# Side-chain replacements in a minibinder against HU-beta

The target was HU-beta from Pseudomonadota, a DNA-binding protein that helps organize the bacterial chromosome. The site consisted mainly of strands and their neighboring loops, with a short stretch of helix.

Target sequence: MYCSGFTTHVAPENHMNITTERDFIVNKSELIEAIAQEADLSKASAAKALDGMISAVTNALKGGDTVTLVGFGTFYVGERAARAGRNPKTGEPLEIKAAKTPKFRAGKALKDAL

Starting minibinder, 93 residues: SYKKLSKEKRKKLIKKAIKLMNVAEGHEDVKDEIEDRATEIIMILANLEKEGKVDVDKIEKLIDELEEIAKRHPELAKYLYNIAEEMREILNQ

The predicted pose of the binder on its target:
């Protein structure tokens, strides 16, 4: 029930709408709760599983591997090649260095679910 | 159309598909076309539901489509063709 700033009387046949808002995930704690529900786990076990996933993905990317979840997407390392550029203040040539960036690319199934 | 590919071959092909994504970086006019096809190749190669059997004909079709993109984008063409050739060499080993 959505009330703004005052107490309402609730008759016995009235009921709270509790369906969708607690499934809305905006942070790690709420994701852990959703995982616990979906996998029928305690919150403690779901938290360990999520931390393990984050560590495994991080380590795989550090090792030069990808992590691909069929039906979802792939975690990989994007690379920008070194290239020539200009100092915007002086106009003098400079080299823009190669860079690595962790990336996620959604697969078709995830895109189609939206 | 399905062939069994070793884990080593699948890893090598996935690395080539990642190179396609890296070639596309900074080329916003064509990035999605390249990355969608590279990602589909990766999904085919990573799917273990078929005991390592892979739809090679679909991968070859996706490589053909990447070569068609190369024809439309001369600035990327040599990189796309080189990666396509490397992928085909691995598939034929």

The target's strands presented Thr68, Thr74, Tyr76 and the basic Lys103 and Arg105, while a loop supplied Val70 and the helix Lys111. The binder met this surface mainly with its first two helices. Each mutant was built from and compared with the template, meaning the best design so far. All structures and changes in binding were computed, and none was confirmed by measurement.

## Mutant 1

With Lys11→His + Lys15→Arg + Glu35→Tyr, the binder ended up with far worse predicted binding. No reliable pose emerged. Both lysines, on helix 1, had only grazed the target, whereas Glu35 on helix 2 had formed a salt bridge with target Arg105. A bulky ring there may have fitted poorly, although the three effects could not be separated.

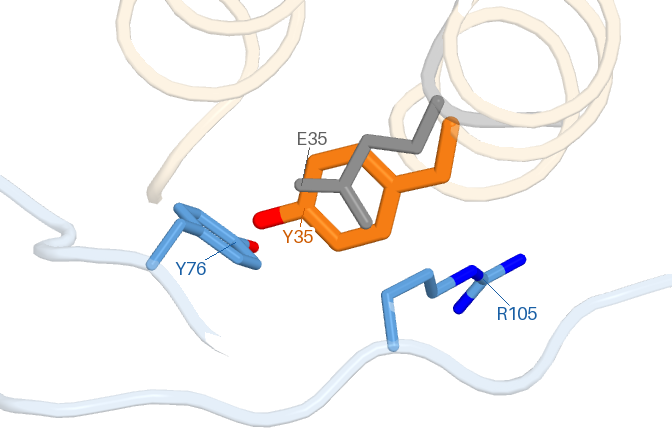
Glu35→Tyr beside target Tyr76 and Arg105, with the old side chain gray, the new one orange and target residues blue. The close-ups each come from a single predicted structure, whose polar contacts are dashed; the description keeps to bonds found in a majority of the models.

## Mutant 2

The Asn22→His + Met43→Asn + Ala46→Tyr mutant was predicted to lose much of its affinity. In the template, Asn22 had hydrogen-bonded to the backbone of target Glu79, while Met43 and Ala46 had rested against target Thr68. The mutant could not be placed with confidence, perhaps because both ends of the interface were disturbed at once.

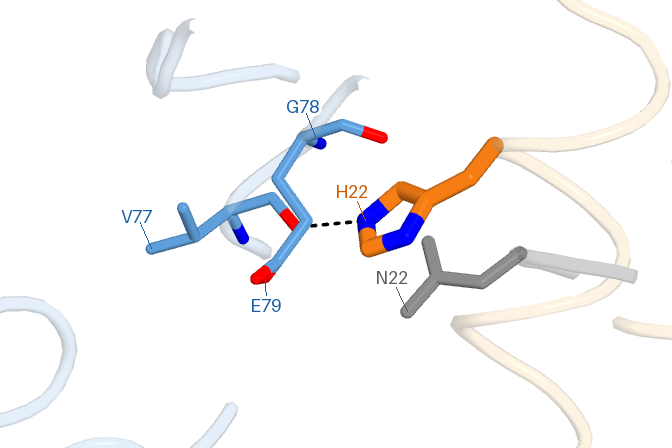
Asn22→His with target Val77, Gly78 and Glu79.

## Mutant 3

Asn22→Asp, in the binder's first helix, disfavored modelled binding. The pose became uncertain. Aspartate is about the size of asparagine, but it is negatively charged and lacks the amide's hydrogen-bond donor. Either difference could have made it a poorer partner for the backbone of target Glu79, itself an acidic residue.

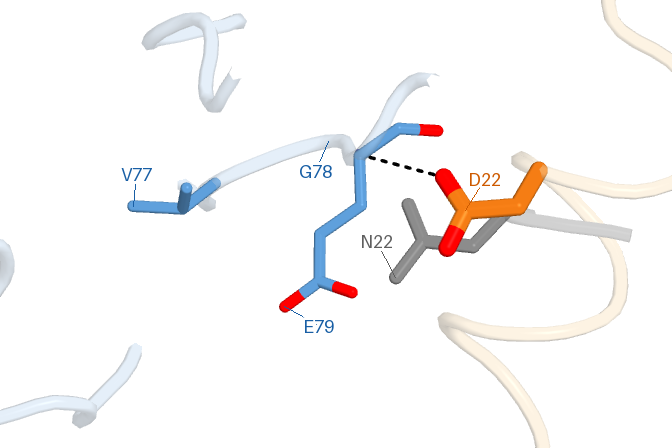
Asn22→Asp beside target Val77, Gly78 and Glu79.

## Mutant 4

Predicted affinity after Met43→Leu stood below that of the template. Met43, on helix 2, had lain against target Thr68 and Gly73, and leucine gave no dependable pose. Both side chains are hydrophobic, so leucine's shorter reach or earlier branching was the likelier difficulty.

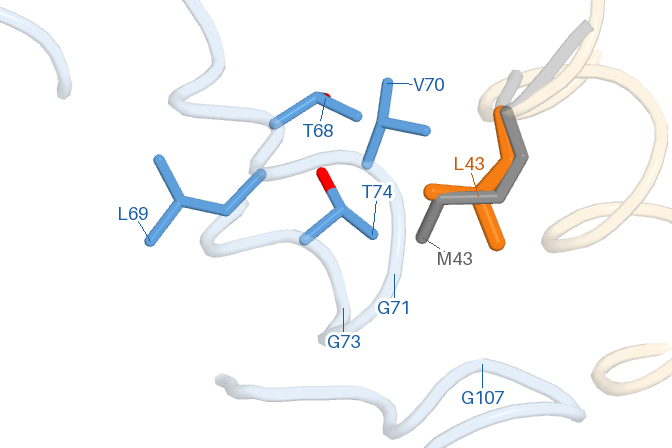
Met43→Leu with target residues including Thr68, Val70 and Gly73.

## Mutant 5

With Ile18→Val + Thr39→Val + Ile42→Gln, the binder ended up binding better in the prediction, and this mutant became the template. On helix 1, Val18 kept contact with target Tyr76 but gave up Thr66. On helix 2, Val39 lay against target Arg105 as threonine had. Gln42 lost isoleucine's contact with target Thr68 but stayed against Thr74 and added a hydrogen bond to it. Target Val70 meanwhile became a packing partner of binder Met43 in place of Asn47. The amide plausibly suited the threonine hydroxyl, but this mutant alone could not assign the gain.

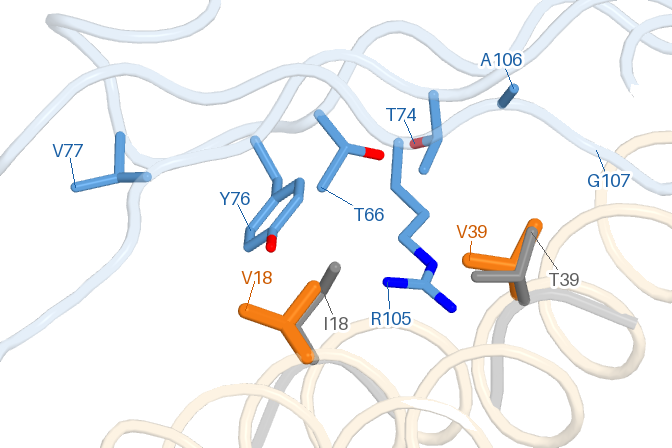
Ile18→Val + Thr39→Val with target residues including Thr66, Thr74, Tyr76 and Arg105.

## Mutant 6

The Tyr79→Glu mutant was predicted to keep roughly the template's affinity, and it was not carried forward. This binder position lay on helix 4, where neither the ring nor the carboxylate made lasting contact with the target.

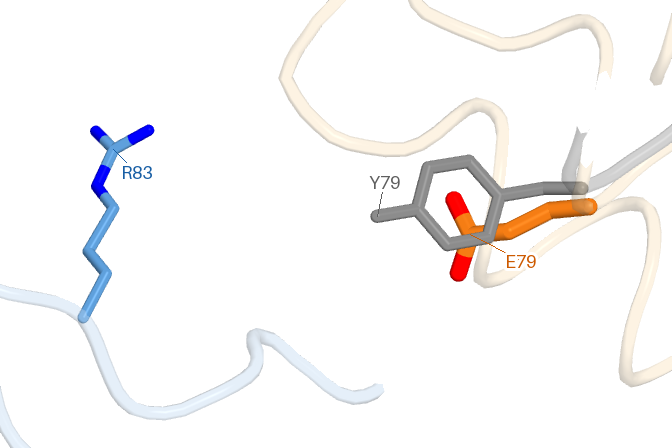
Binder Tyr79→Glu with target Arg83.

## Mutant 7

Asn22→Gln + Val39→Phe + Ala46→Leu, within the binding region, strongly disfavored computed binding. No convincing complex was obtained. Each replacement enlarged a side chain already touching the target: Asn22 at Gly78 and Glu79, Val39 at Arg105, and Ala46 at Thr68. Crowding was a reasonable explanation, though it could not be traced to one position.

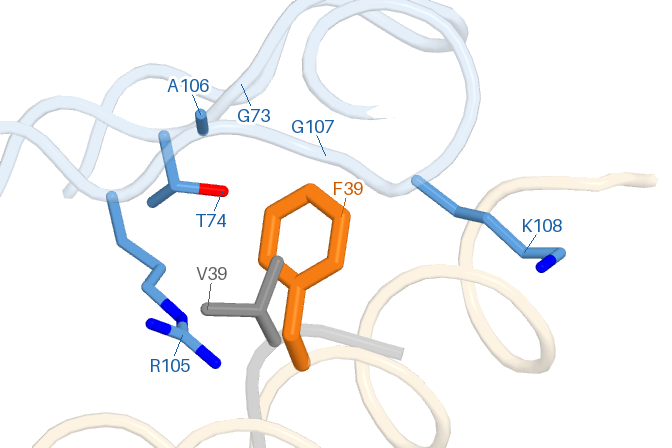
Val39→Phe with target residues including Thr74, Arg105 and Gly107.

## Mutant 8

Expected affinity after Lys31→Trp + Glu35→Gln + Val39→Gln stood far below the template's. All three positions lay on helix 2. Lys31 had sat near the like charge of target Lys103, while Glu35 and Val39 had both touched target Arg105. Any relief of repulsion was apparently outweighed, possibly by the longer, polar side chain at binder position 39, but there was no trustworthy pose to inspect.

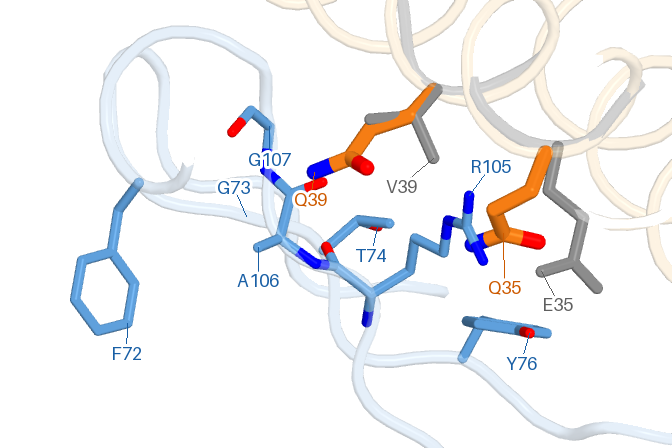
Val39→Gln + Glu35→Gln laid onto the template's pose, with target Thr74, Tyr76 and Arg105.

## Mutant 9

With Lys11→Arg + Gln42→Met + Ile44→Val, the binder ended up with about the same predicted binding, and the template was kept. Arg11 only brushed target Asp65, as lysine had, and binder position 44 had no steady contact. Met42 stayed against target Thr74 without the hydrogen bond. Two new contacts may have compensated: binder Lys15 hydrogen-bonded to the backbone of target Gly64, and Val39 reached target Thr74.

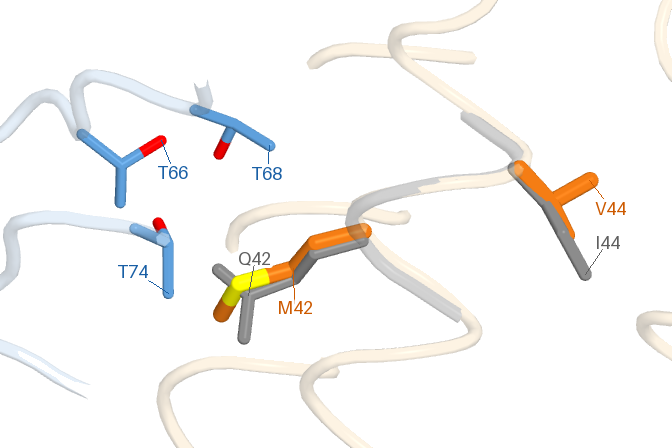
Gln42→Met + Ile44→Val with target Thr66, Thr68 and Thr74.

## Mutant 10

The Val18→Leu + Lys31→Tyr + Asp32→Trp mutant was predicted to suffer a large loss of affinity. Its placement was unresolved. Val18 had nestled against target Tyr76, and Asp32 had formed a salt bridge with target Arg105. Tryptophan could not supply that charge pairing, and the added bulk at binder positions 18 and 31 may also have contributed.

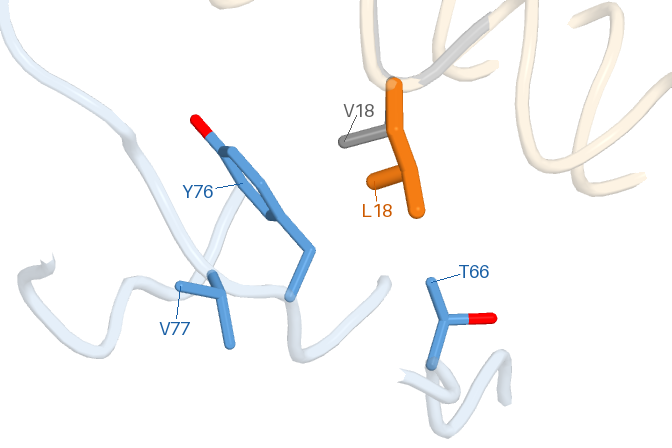
Val18→Leu superimposed on the template's pose, with target Thr66, Tyr76 and Val77.

## Mutant 11

Glu35→Gln, on the binding face of helix 2, favored predicted binding and was carried into the template. Gln35 still lay along target Arg105, with a hydrogen bond replacing the salt bridge. Binder Asn22 gained a hydrogen bond to the backbone of target Val77, and binder Lys31 was no longer close to target Lys103.

Binder Asp32 and Asp36 already paired with that arginine, so a neutral amide may have suited the cluster better than a third acid. The result also suggested that the loss in mutant 8 had depended on its other replacements.

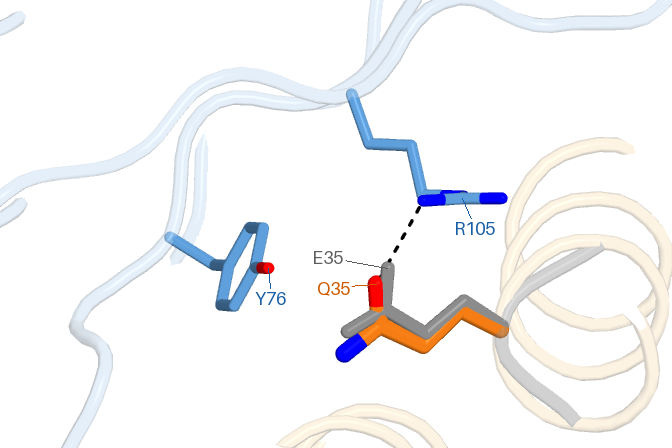
Glu35→Gln beside target Tyr76 and Arg105.

## Mutant 12

Computed affinity after Glu25→Asp + Val39→Leu + Gln42→Tyr stood far below that of the template. No clear pose was found. Shortening Glu25, in a binder loop, may have strained its salt bridge with target Lys103. Leucine and tyrosine also added volume where helix 2 had met target Arg105 and Thr74.

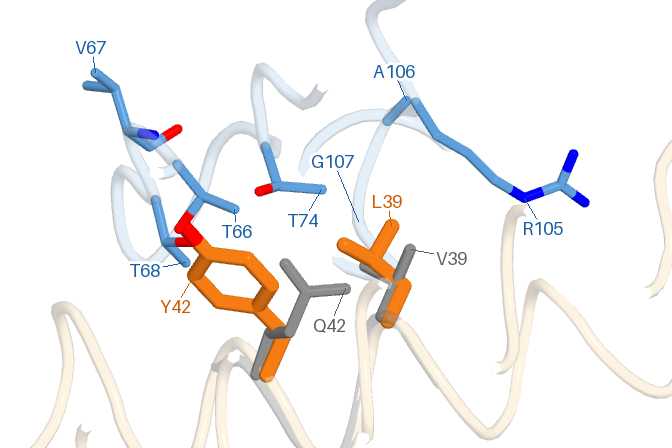
Gln42→Tyr + Val39→Leu laid onto the template's pose, with target Thr68, Thr74 and Arg105.

## Mutant 13

With Asn47→Ile, the binder ended up binding about as well as before in the model, and the replacement was not kept. This loop residue went from skimming target Val70 to packing against it. The pairing was chemically sensible, but the extra hydrophobic contact brought no evident benefit.

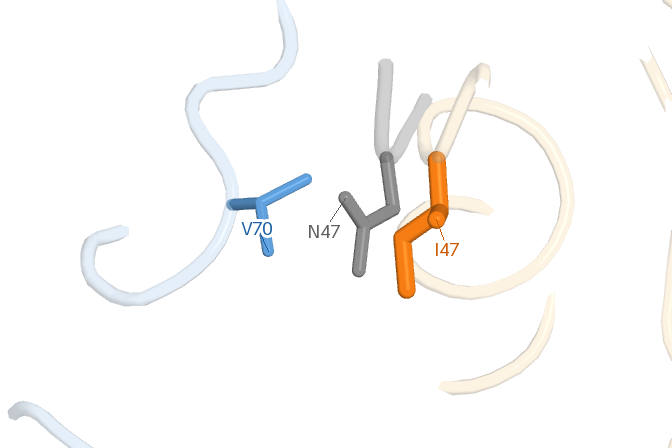
Asn47→Ile beside target Val70.

## Mutant 14

The Gln35→Trp + Gln42→Ser + Met43→Glu mutant was expected to lose a great deal of affinity. Trp35 touched target Arg105 without hydrogen-bonding, and binder Asp32 and Asp36 both lost their salt bridges to that arginine. The short Ser42 scarcely reached target Thr74. Glu43 kept contact with target Val70 and hydrogen-bonded to the Gly71 backbone. Binder Met21 and Val39 gained packing on target Thr74 and Gly107, respectively, but the broken polar contacts probably mattered more.

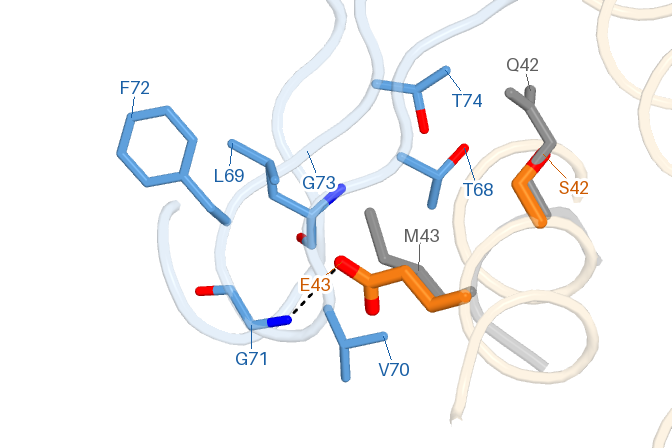
Met43→Glu + Gln42→Ser with target residues including Thr68, Val70, Gly71 and Thr74.

## Mutant 15

Glu25→Arg + Asp32→Leu + Gln35→Glu, within the binding region, heavily disfavored predicted binding. The complex was poorly defined. Arg25 put a positive charge where an acid had paired with target Lys103, and Leu32 removed a partner of target Arg105. Glu35 reversed the gainful replacement of mutant 11, so all three could have contributed.

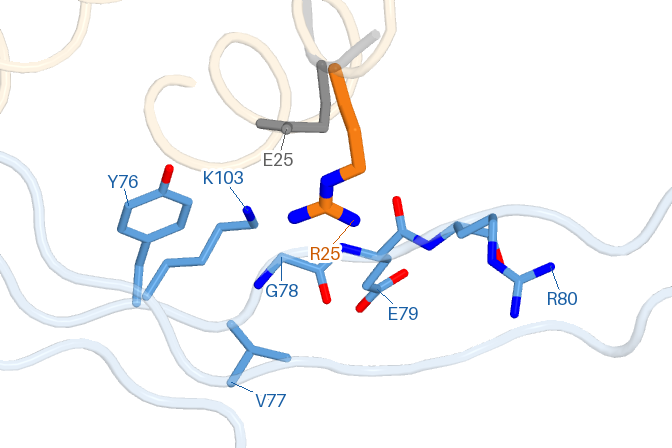
Glu25→Arg overlaid on the template's pose, with target Glu79, Arg80 and Lys103.

## Mutant 16

Modelled affinity after Val39→Lys stood far below the template's. Valine had sat against target Arg105, and lysine left no credible pose. A long, positively charged side chain probably both crowded this spot and repelled the arginine.

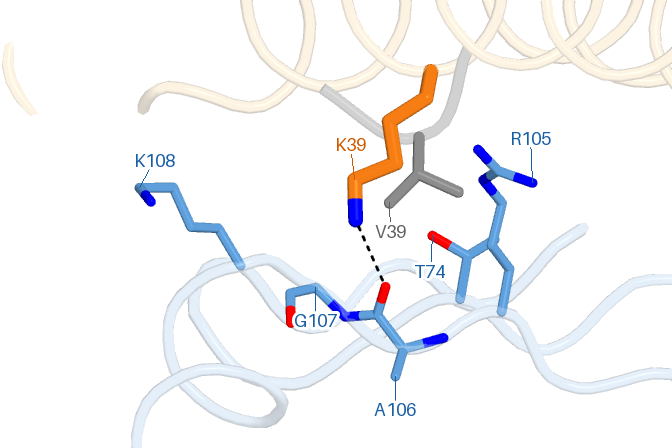
Val39→Lys with target residues including Thr74, Arg105 and Lys108.

## Mutant 17

With Ile14→Thr + Met43→Glu + Tyr81→Phe, the binder ended up with better predicted binding, and all three replacements entered the template. Thr14 on helix 1 loosened its contact with target Thr66, while position 81 on helix 4 remained outside the interface. Met43 had covered target Thr68, Leu69, Val70 and Gly73. Of these, Glu43 retained only Val70, but it gained a hydrogen bond to the backbone of target Gly71. Binder Val39 also came against target Thr74.

A carboxylate can accept a bond from a loop's backbone NH, which may have helped. However, Glu43 was never tested alone and had made the same bond in the much poorer mutant 14.

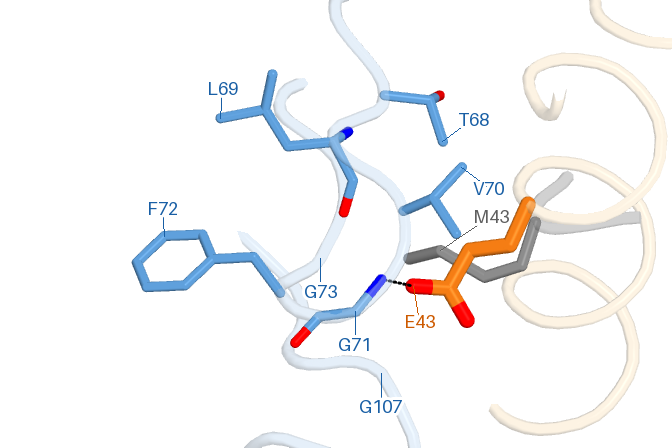
Met43→Glu with target residues including Thr68, Val70, Gly71 and Gly73.

## Mutant 18

The Val39→Thr mutant was predicted to lose affinity and was not retained. Threonine still touched target Arg105 but no longer Thr74. Binder Val18 also lost its packing with target Tyr76, and Gln42 its hydrogen bond to target Thr74. Since valine and threonine have nearly the same shape, this spot appeared to prefer a methyl to a hydroxyl.

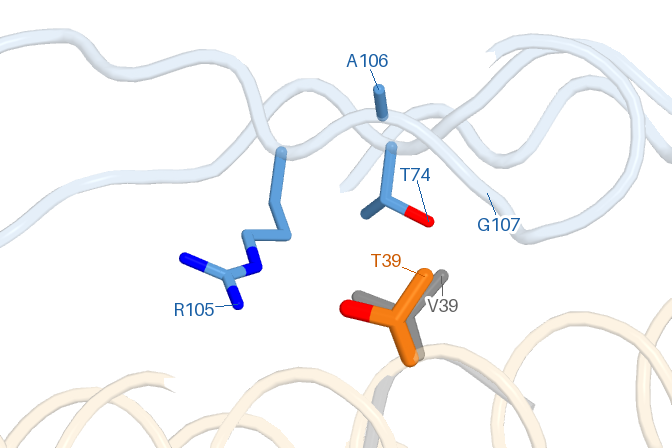
Val39→Thr with target Thr74, Arg105, Ala106 and Gly107.

## The final design

Mutant 17 was the best overall, carrying Ile14→Thr + Ile18→Val + Glu35→Gln + Thr39→Val + Ile42→Gln + Met43→Glu + Tyr81→Phe. Its predicted binding was far better than that of the start, and its interface was modelled with moderate confidence.

Final sequence: SYKKLSKEKRKKLTKKAVKLMNVAEGHEDVKDEIQDRAVEIQEILANLEKEGKVDVDKIEKLIDELEEIAKRHPELAKYLFNIAEEMREILNQ

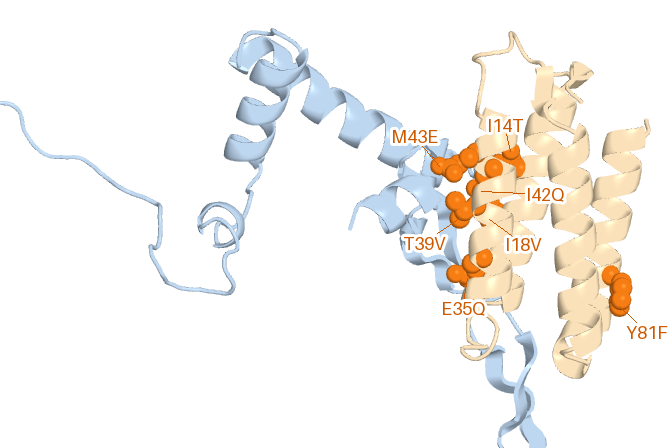
The whole final complex, with the target pale blue, the binder pale orange and side chains that differ from the start as orange spheres.

## What the predictions favored

The predictions favored a binder organized around target Arg105, with acids at binder positions 32 and 36, a neutral amide at 35 and a small hydrophobic side chain at 39. Single replacements supported Gln35 and Val39, as well as Asn22 against the backbone of the target strand.

Other preferences rested on contacts and combined replacements. Binder Val18 and Met21 covered target Tyr76, Glu25 paired with target Lys103, Asp36 also reached target Lys111, and Lys11 paired with target Asp65. Gln42 hydrogen-bonded to target Thr74, although methionine was tolerated in one combination. Glu43 engaged the target loop at Val70 and Gly71, and the small Ala46 sat against target Thr68.

The clearest things to avoid in the binder were lysine or threonine at 39, aspartate at 22 and leucine at 43. Every mutant that enlarged position 39, placed an aromatic ring at 35 or removed the acid at 32 was predicted to bind far worse, though most carried other replacements too. Overall, the models favored compact side chains and well-matched polar partners over added bulk.